User: The target is a ubiquitin-like domain-containing protein from Lactococcus.

Target sequence: MFEITLVMQNDEMDIVIPKKVTFGRLRSLLRSLFLEHGNALPENILLKIQGKTVRLQDSDWLSDFGIGNGEKIEIVIGEGGES

Starting antibody Fv, numbered sequentially along each chain: VH: EVQLVESGGGLVQPGGSLRLSCAASGFLFSFVYFNWVRQAPGKGLEWVGEINTKAKSYTTHYAESVKGRFTISRDDSKNSLYLQMNSLKTEDTAVYYCARGIIRLDDNGKILQLIMPWGQGTTVTVSS VL: DIVMTQTPLSLSVTPGQPASISCKSSQSLLYNDEFDLLNWVLQKPGQSPQRLIYEASNPFSGVPDRFSGSGSGTDFTLKISRVEAEDVGVYYCMQMLSPATFGQGTKLEIK

Reply: None of these binders is made or tested; structures and binding effects alike are predictions.

User: How does the heavy-chain (HC) swap L105I alter the way the binder recognises the target?

Reply: Predicted recognition is essentially unchanged. In CDR-H3, HC Leu105 forms a backbone hydrogen bond with target Val16 and rests against target Leu29, Leu30 and Leu33. Isoleucine keeps the bond but only the Leu29 packing, while HC Ile103 picks up target Ile15, perhaps compensating. The starting design remains the reference, the best so far.

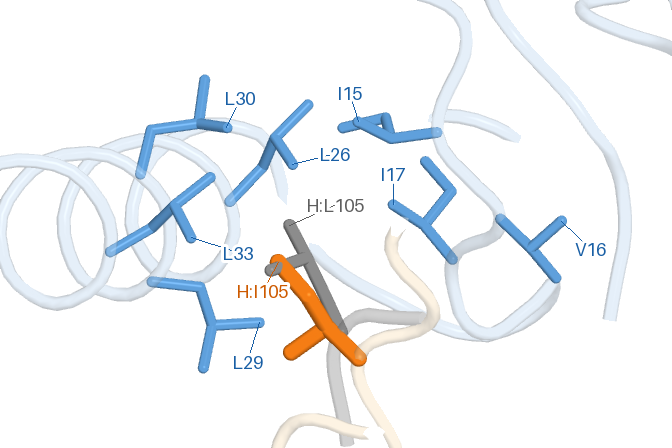
HC L105I near target Val16, Leu29, Leu30 and Leu33, with the old side chain gray, the new one orange and target residues blue. These views use one predicted model apiece and draw its polar contacts as dashes; the text follows the consensus of the predictions, so the two can differ.

User: Is binding better after HC I102V/I103P/L105I/D107Y, or not?

Reply: Better, yes, as predicted, and this variant becomes the reference. HC Tyr107 trades aspartate's contact with target Pro18 for Val21 and Arg25, keeping its backbone bond to Arg25. HC Pro103 meets target Ile15 instead of Met13 and Leu33 and still bonds to Val16. HC Val102 gives up target Glu3, and HC Ile105 gives up target Leu30. Proline may stiffen CDR-H3 and tyrosine may cover more surface, but neither effect is isolated.

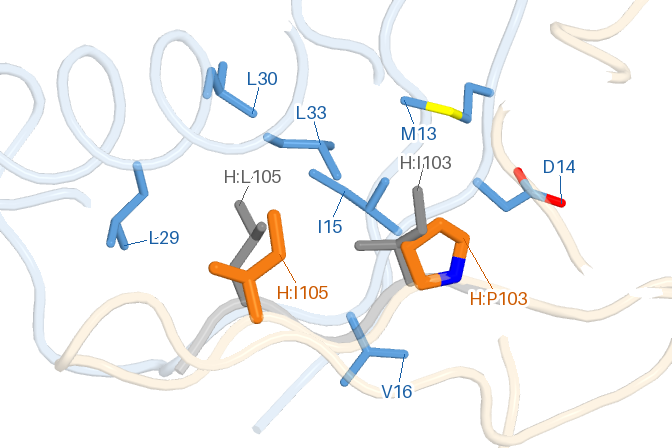
HC L105I and I103P beside target Met13, Ile15, Val16, Leu29 and Leu33.

User: Is binding impaired by HC I111V?

Reply: No, it's predicted to be preserved. This CDR-H3 position still reaches target Leu33 with one carbon fewer. Light-chain (LC) Arg51 loses its salt bridge to target Asp14 at no evident cost. The reference stays.

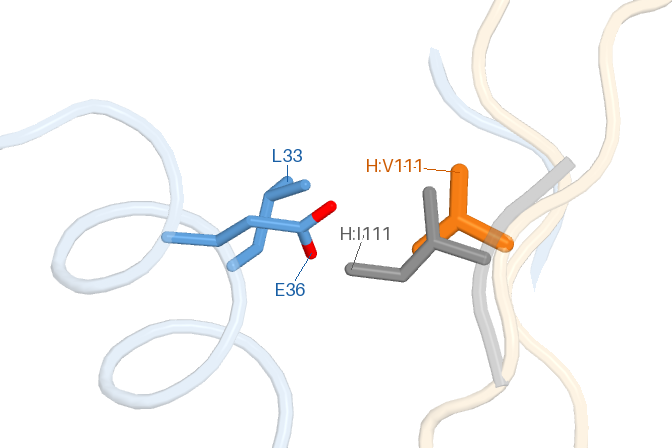
HC I111V with target Leu33 and Glu36.

User: Say whether HC F31M/D106M/Y107F with LC S61T hurts or helps binding.

Reply: It hurts predicted binding badly, and the variant has no reliable placement on the target. In the reference, HC Phe31 of CDR-H1 nestles among target Met13, Leu33, Phe34 and His37. Losing its ring from that largely hydrophobic patch is a plausible cause, though the other swaps could contribute.

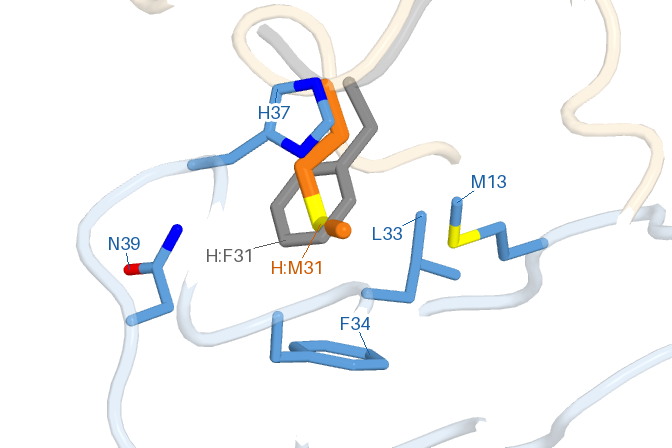
HC F31M with target Met13, Leu33, Phe34 and His37.

User: How does HC L28M/V102T/Y107L/I111V alter recognition?

Reply: Predicted recognition worsens. In CDR-H1, HC Met28 keeps leucine's contacts and gains a backbone bond to target Glu12 as HC Gly26 loses one. HC Leu107 lies against target Pro18 and Val21, without tyrosine's packing on Arg25. HC Thr102 brings a polar group beside target Ile15, and both HC Ile105 and HC Val111 slip from target Leu33. Thinner hydrophobic coverage may explain the decline.

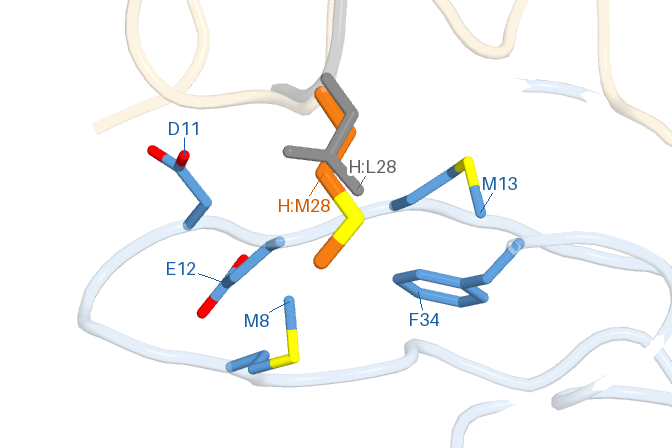
HC L28M with target Met8, Asp11, Glu12, Met13 and Phe34.

User: Is binding better after HC F31H/K56H/I111Y with LC N58I?

Reply: No, it's predicted to be far worse, with no trustworthy arrangement of the complex. HC Lys56 and LC Asn58 only graze the target in the reference. Likelier causes are polar histidine in the hydrophobic site of HC Phe31, or a bulky HC Tyr111 beside target Leu33.

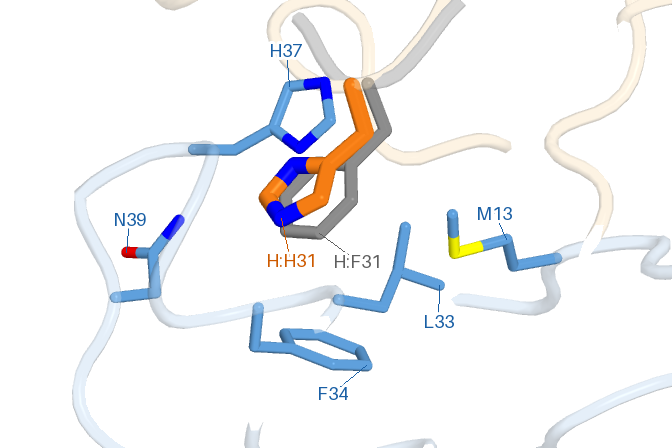
HC F31H among target Met13, Leu33, Phe34 and His37.

User: Is binding impaired by HC L28M/I111V with LC P59R/P99L?

Reply: No, modelled binding is preserved, and the reference stays. The backbone bond to target Glu12 again passes from HC Gly26 to HC Met28, and HC Val111 still meets target Leu33. LC Arg59 in CDR-L2 loses proline's backbone bond to target Asn69, while LC position 99 makes no lasting contact either way.

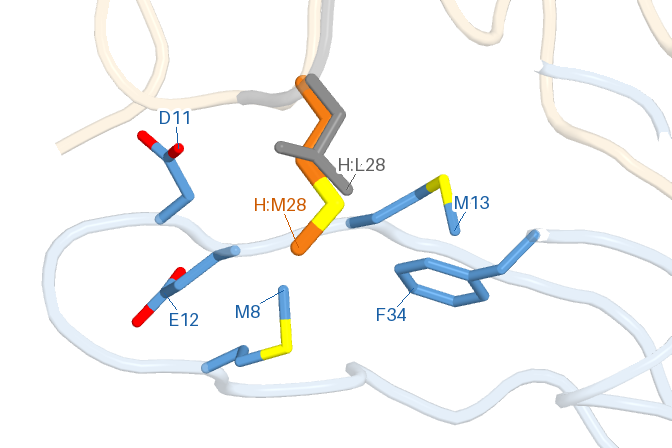
HC L28M beside target Met8, Asp11, Glu12, Met13 and Phe34.

User: Does HC A55H/R100K/G109Y with LC Y54V hurt or help?

Reply: It hurts, by a large predicted margin. HC His55 adds a hydrogen bond to the backbone of target Glu36, and HC Tyr109 bonds to target Arg25 and covers Ser28, Leu29 and Ser32. HC Lys100 keeps the salt bridge to target Asp14. However, the LC framework swap removes tyrosine's contact with target Val16, while CDR-H3 loses packing at target Ile15 and Val21. These losses may outweigh the additions, or the loop may need glycine's flexibility.

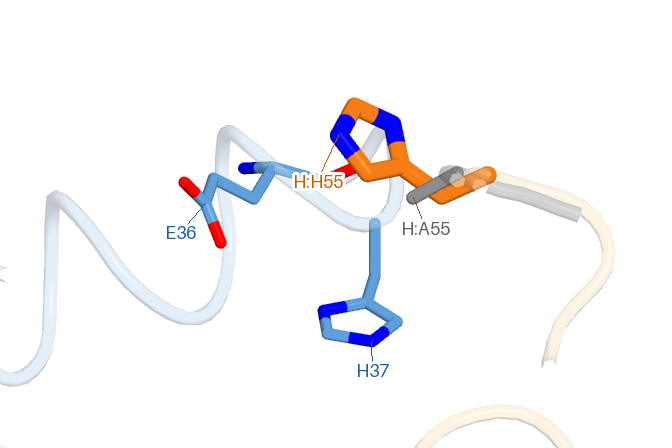
HC A55H with target Glu36 and His37.

User: How does HC F34N/V102T/Y107D with LC M96S alter recognition?

Reply: Recognition worsens in the prediction. HC Asp107 returns to target Pro18, giving up tyrosine's packing on Val21 and Arg25, while HC Thr102 keeps valine's partners. HC Phe34 and LC Met96 have no stable target contact, but small polar replacements could disturb the antibody's own packing.

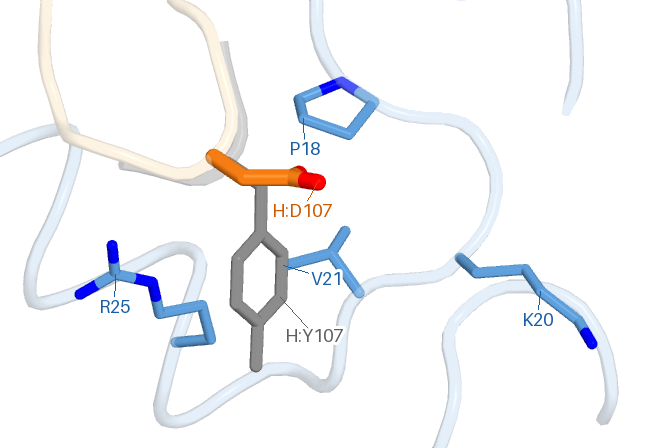
HC Y107D with target Pro18, Lys20, Val21 and Arg25.

User: Is binding better after HC S30D/F31P/Y107E with LC P59N, or not?

Reply: Not better; it's predicted to be worse. HC Pro31 keeps target Met13 and His37 but no longer reaches Leu33 or Phe34. HC Glu107 leans on target Pro18 instead of Val21 and Arg25. HC Asp30 makes no lasting contact, and LC Asn59 only brushes target Asn69. Losing both aromatic side chains is a likely explanation.

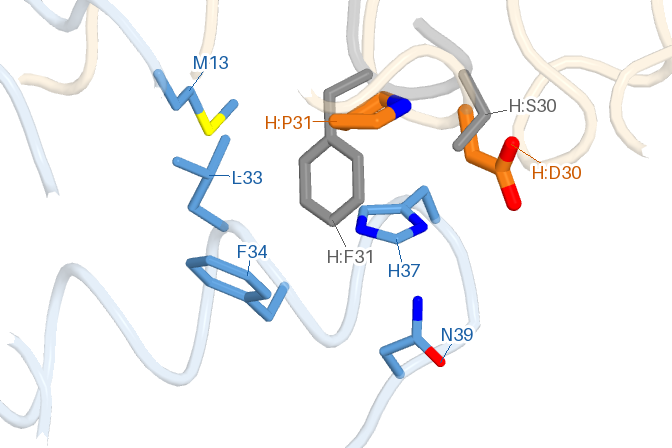
HC F31P and S30D near target Met13, Leu33, Phe34 and His37.

User: Is binding impaired by HC T53H/R100K/V102N/D106V?

Reply: Yes, predicted binding is severely impaired, and the new contacts are too uncertain to read. In the reference, HC Thr53 touches target His37, HC Arg100 pairs with target Asp14, and HC Val102 lies over target Asp14 and Ile15. Polar asparagine may suit that last site poorly, but the blame can't be apportioned.

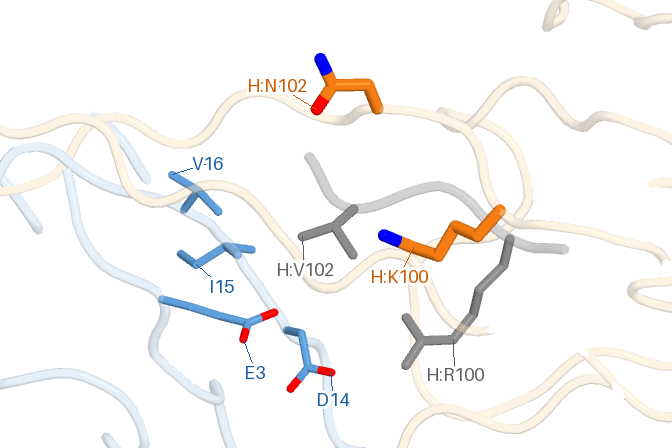
HC V102N and R100K, overlaid on the reference pose, near target Glu3, Asp14, Ile15 and Val16.

User: Say whether HC D106S hurts or helps.

Reply: It hurts predicted binding. Aspartate and serine both merely skim target Pro18 and Leu29, so the contacts don't explain it. The aspartate may support the shape of CDR-H3 or supply a useful charge.

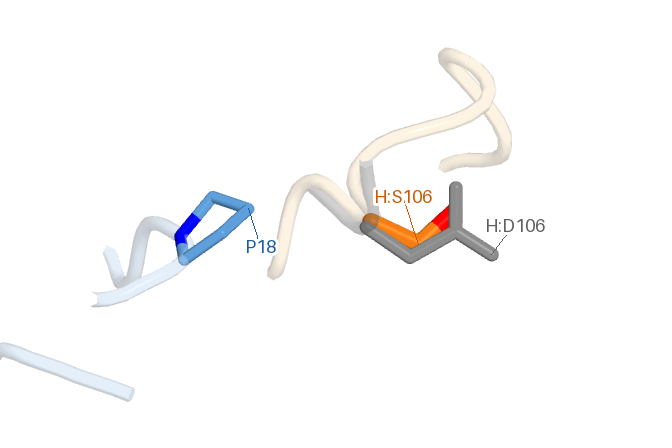
HC D106S near target Pro18.

User: How does HC F31N/K56E/I105W with LC P59Q alter recognition?

Reply: Predicted recognition worsens sharply, and no dependable binding mode emerges. The ring of HC Phe31 is gone again, and tryptophan may be too large where HC Ile105 fits against target Leu29 and Leu33. Neither cause is isolated.

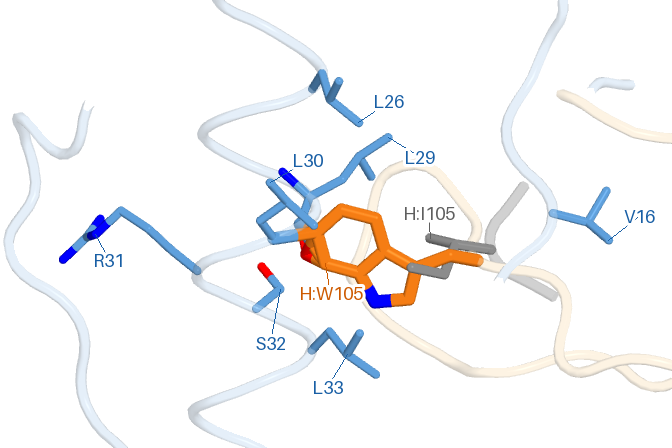
HC I105W with target Val16, Leu26, Leu29, Leu30 and Leu33.

User: Is binding better after LC P59R alone?

Reply: Not better; it's predicted to be about the same, so the reference stays. Proline's backbone hydrogen bond to target Asn69 gives way to a glancing contact, suggesting that this bond is dispensable.

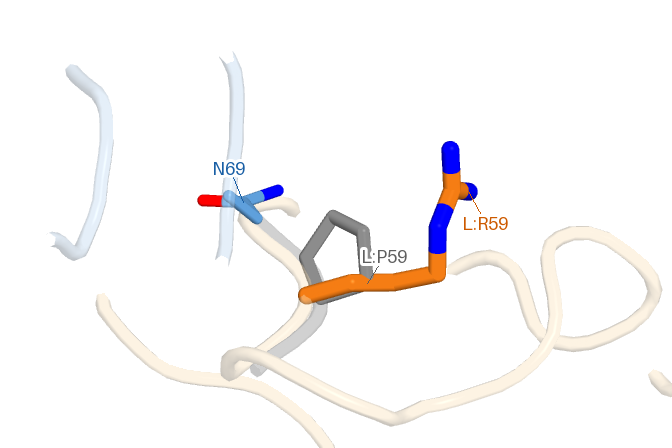
LC P59R beside target Asn69.

User: Is binding impaired by HC G26S/P103N/R104S/I111L?

Reply: Yes, heavily, according to the prediction, which can't place the variant with confidence. All four positions touch the target in the reference. HC Gly26 bonds to target Glu12, HC Pro103 and Arg104 together cover target Met1, Ile15 and Val16, and HC Ile111 meets target Leu33. Replacing proline and arginine together may loosen the pairing of CDR-H3 with the target strand.

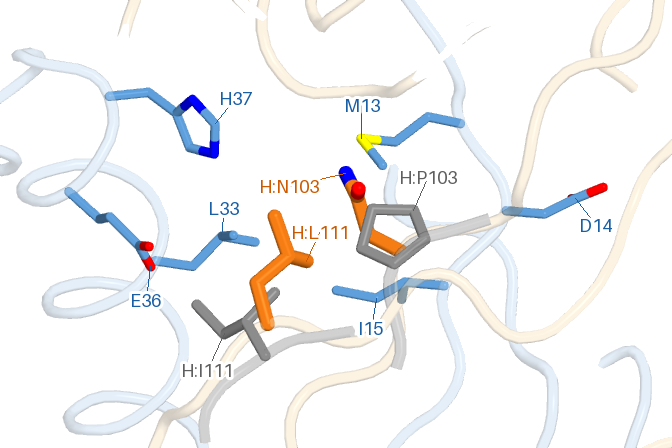
HC P103N and I111L near target Met13, Ile15, Leu33 and Glu36.

User: Does HC L28M/Y33S/N108D/I111V hurt or help?

Reply: It helps predicted binding, and this variant becomes the reference. HC Met28 leaves target Met8 but adds packing and a backbone bond at Glu12, while HC Val111 now only grazes target Leu33. That pair also appears in variants that bring no gain, which hints at a role for the other swaps. HC Ser33, like the tyrosine before it, has no stable target contact. HC Asp108 only brushes target Arg25 and Leu29, though its charge may complement the arginine.

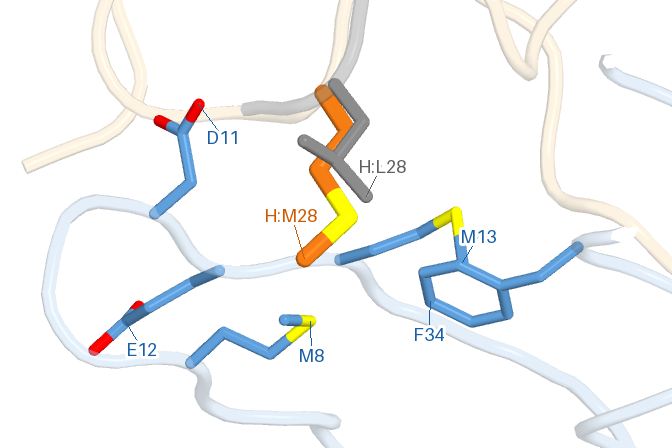
HC L28M near target Met8, Asp11, Glu12, Met13 and Phe34.

User: How does HC D106L/Y107V/G109F/L114R alter recognition?

Reply: Predicted recognition worsens greatly, leaving no credible pose. The variant removes HC Asp106, already costly to replace with serine, and the HC Tyr107 ring that lies on target Val21 and Arg25. It also adds bulk at HC Gly109 and puts a charge where HC Leu114 meets hydrophobic target Val16. Any of these could matter.

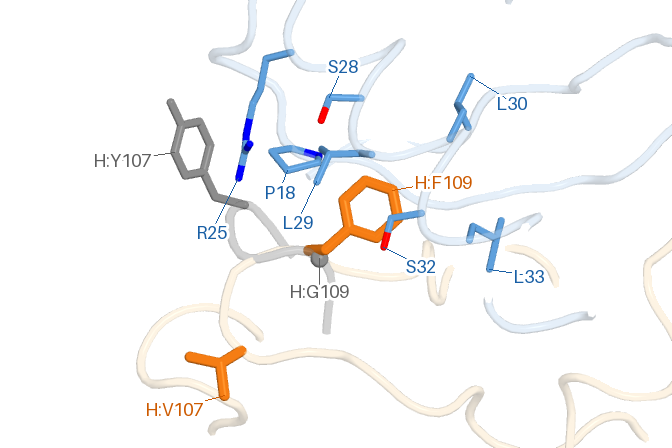
HC Y107V and G109F, overlaid on the reference pose, near target Pro18, Arg25, Ser28, Leu29 and Ser32.

User: Is binding better after HC M116G, or not?

Reply: Better, yes, in the prediction, making this the new reference. Neither methionine nor glycine holds a target contact here, and HC Met28 even loses its packing on target Glu12, so the contacts don't account for the gain. Glycine may let the base of CDR-H3 settle more comfortably.

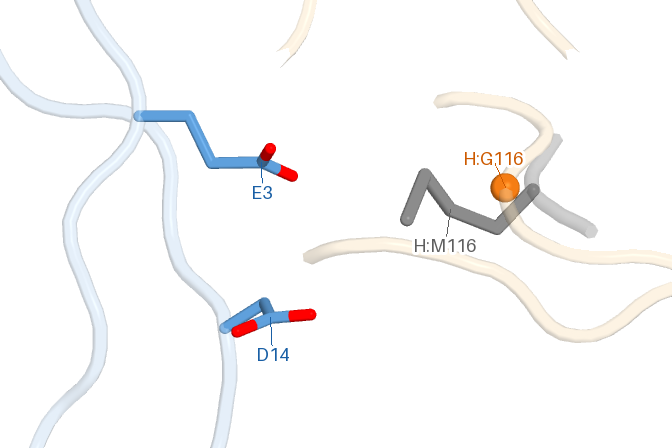
HC M116G with target Glu3 and Asp14.

User: Which design is best overall?

Reply: That last variant, with far better predicted binding than the start and a confidently modelled interface. It carries HC L28M/Y33S/I102V/I103P/L105I/D107Y/N108D/I111V/M116G and an unchanged LC.

Final design: VH: EVQLVESGGGLVQPGGSLRLSCAASGFMFSFVSFNWVRQAPGKGLEWVGEINTKAKSYTTHYAESVKGRFTISRDDSKNSLYLQMNSLKTEDTAVYYCARGVPRIDYDGKVLQLIGPWGQGTTVTVSS VL: DIVMTQTPLSLSVTPGQPASISCKSSQSLLYNDEFDLLNWVLQKPGQSPQRLIYEASNPFSGVPDRFSGSGSGTDFTLKISRVEAEDVGVYYCMQMLSPATFGQGTKLEIK

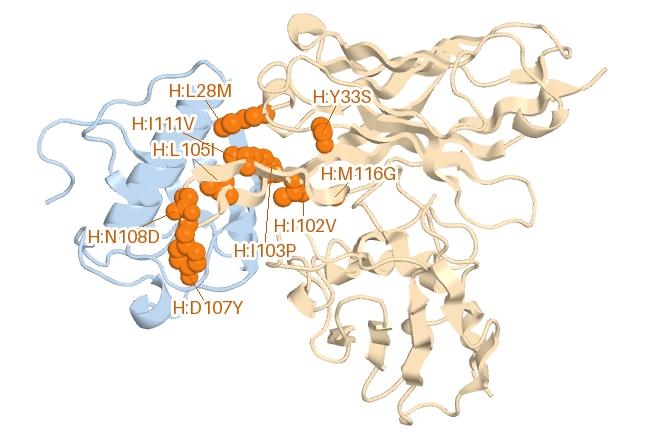
The whole final complex, with the target pale blue, the binder pale orange and side chains that differ from the start as orange spheres.

User: What does this target want from a binder?

Reply: The predictions favor a CDR-H3 that pairs its backbone with target Val16 through HC positions 103 and 105. Compact hydrophobic residues, here HC Val102, Pro103 and Ile105, cover target Ile15, Leu29 and Leu33, and leucine does about as well at HC 105 in the starting design. They also favor aromatic rings, with HC Phe31 against target Met13, Leu33, Phe34 and His37, and HC Tyr107 against target Val21. Every variant replacing either ring fares worse, though always with other swaps.

Around these, the favored design sets methionine or leucine at HC 28 against target Met13 and Phe34, and surrounds target Val16 with HC Arg104, HC Leu114 and LC Tyr54. Positive charges meet the target's acids, HC Arg100 at Asp14 and LC Arg51 at Glu3. Single swaps favor aspartate over serine at HC 106 and glycine over methionine at HC 116, despite little or no target contact.

More tentatively, the predictions argue against polar residues at the hydrophobic contacts and bulky rings at HC 105, 109 or 111, even where the extra bulk adds contacts.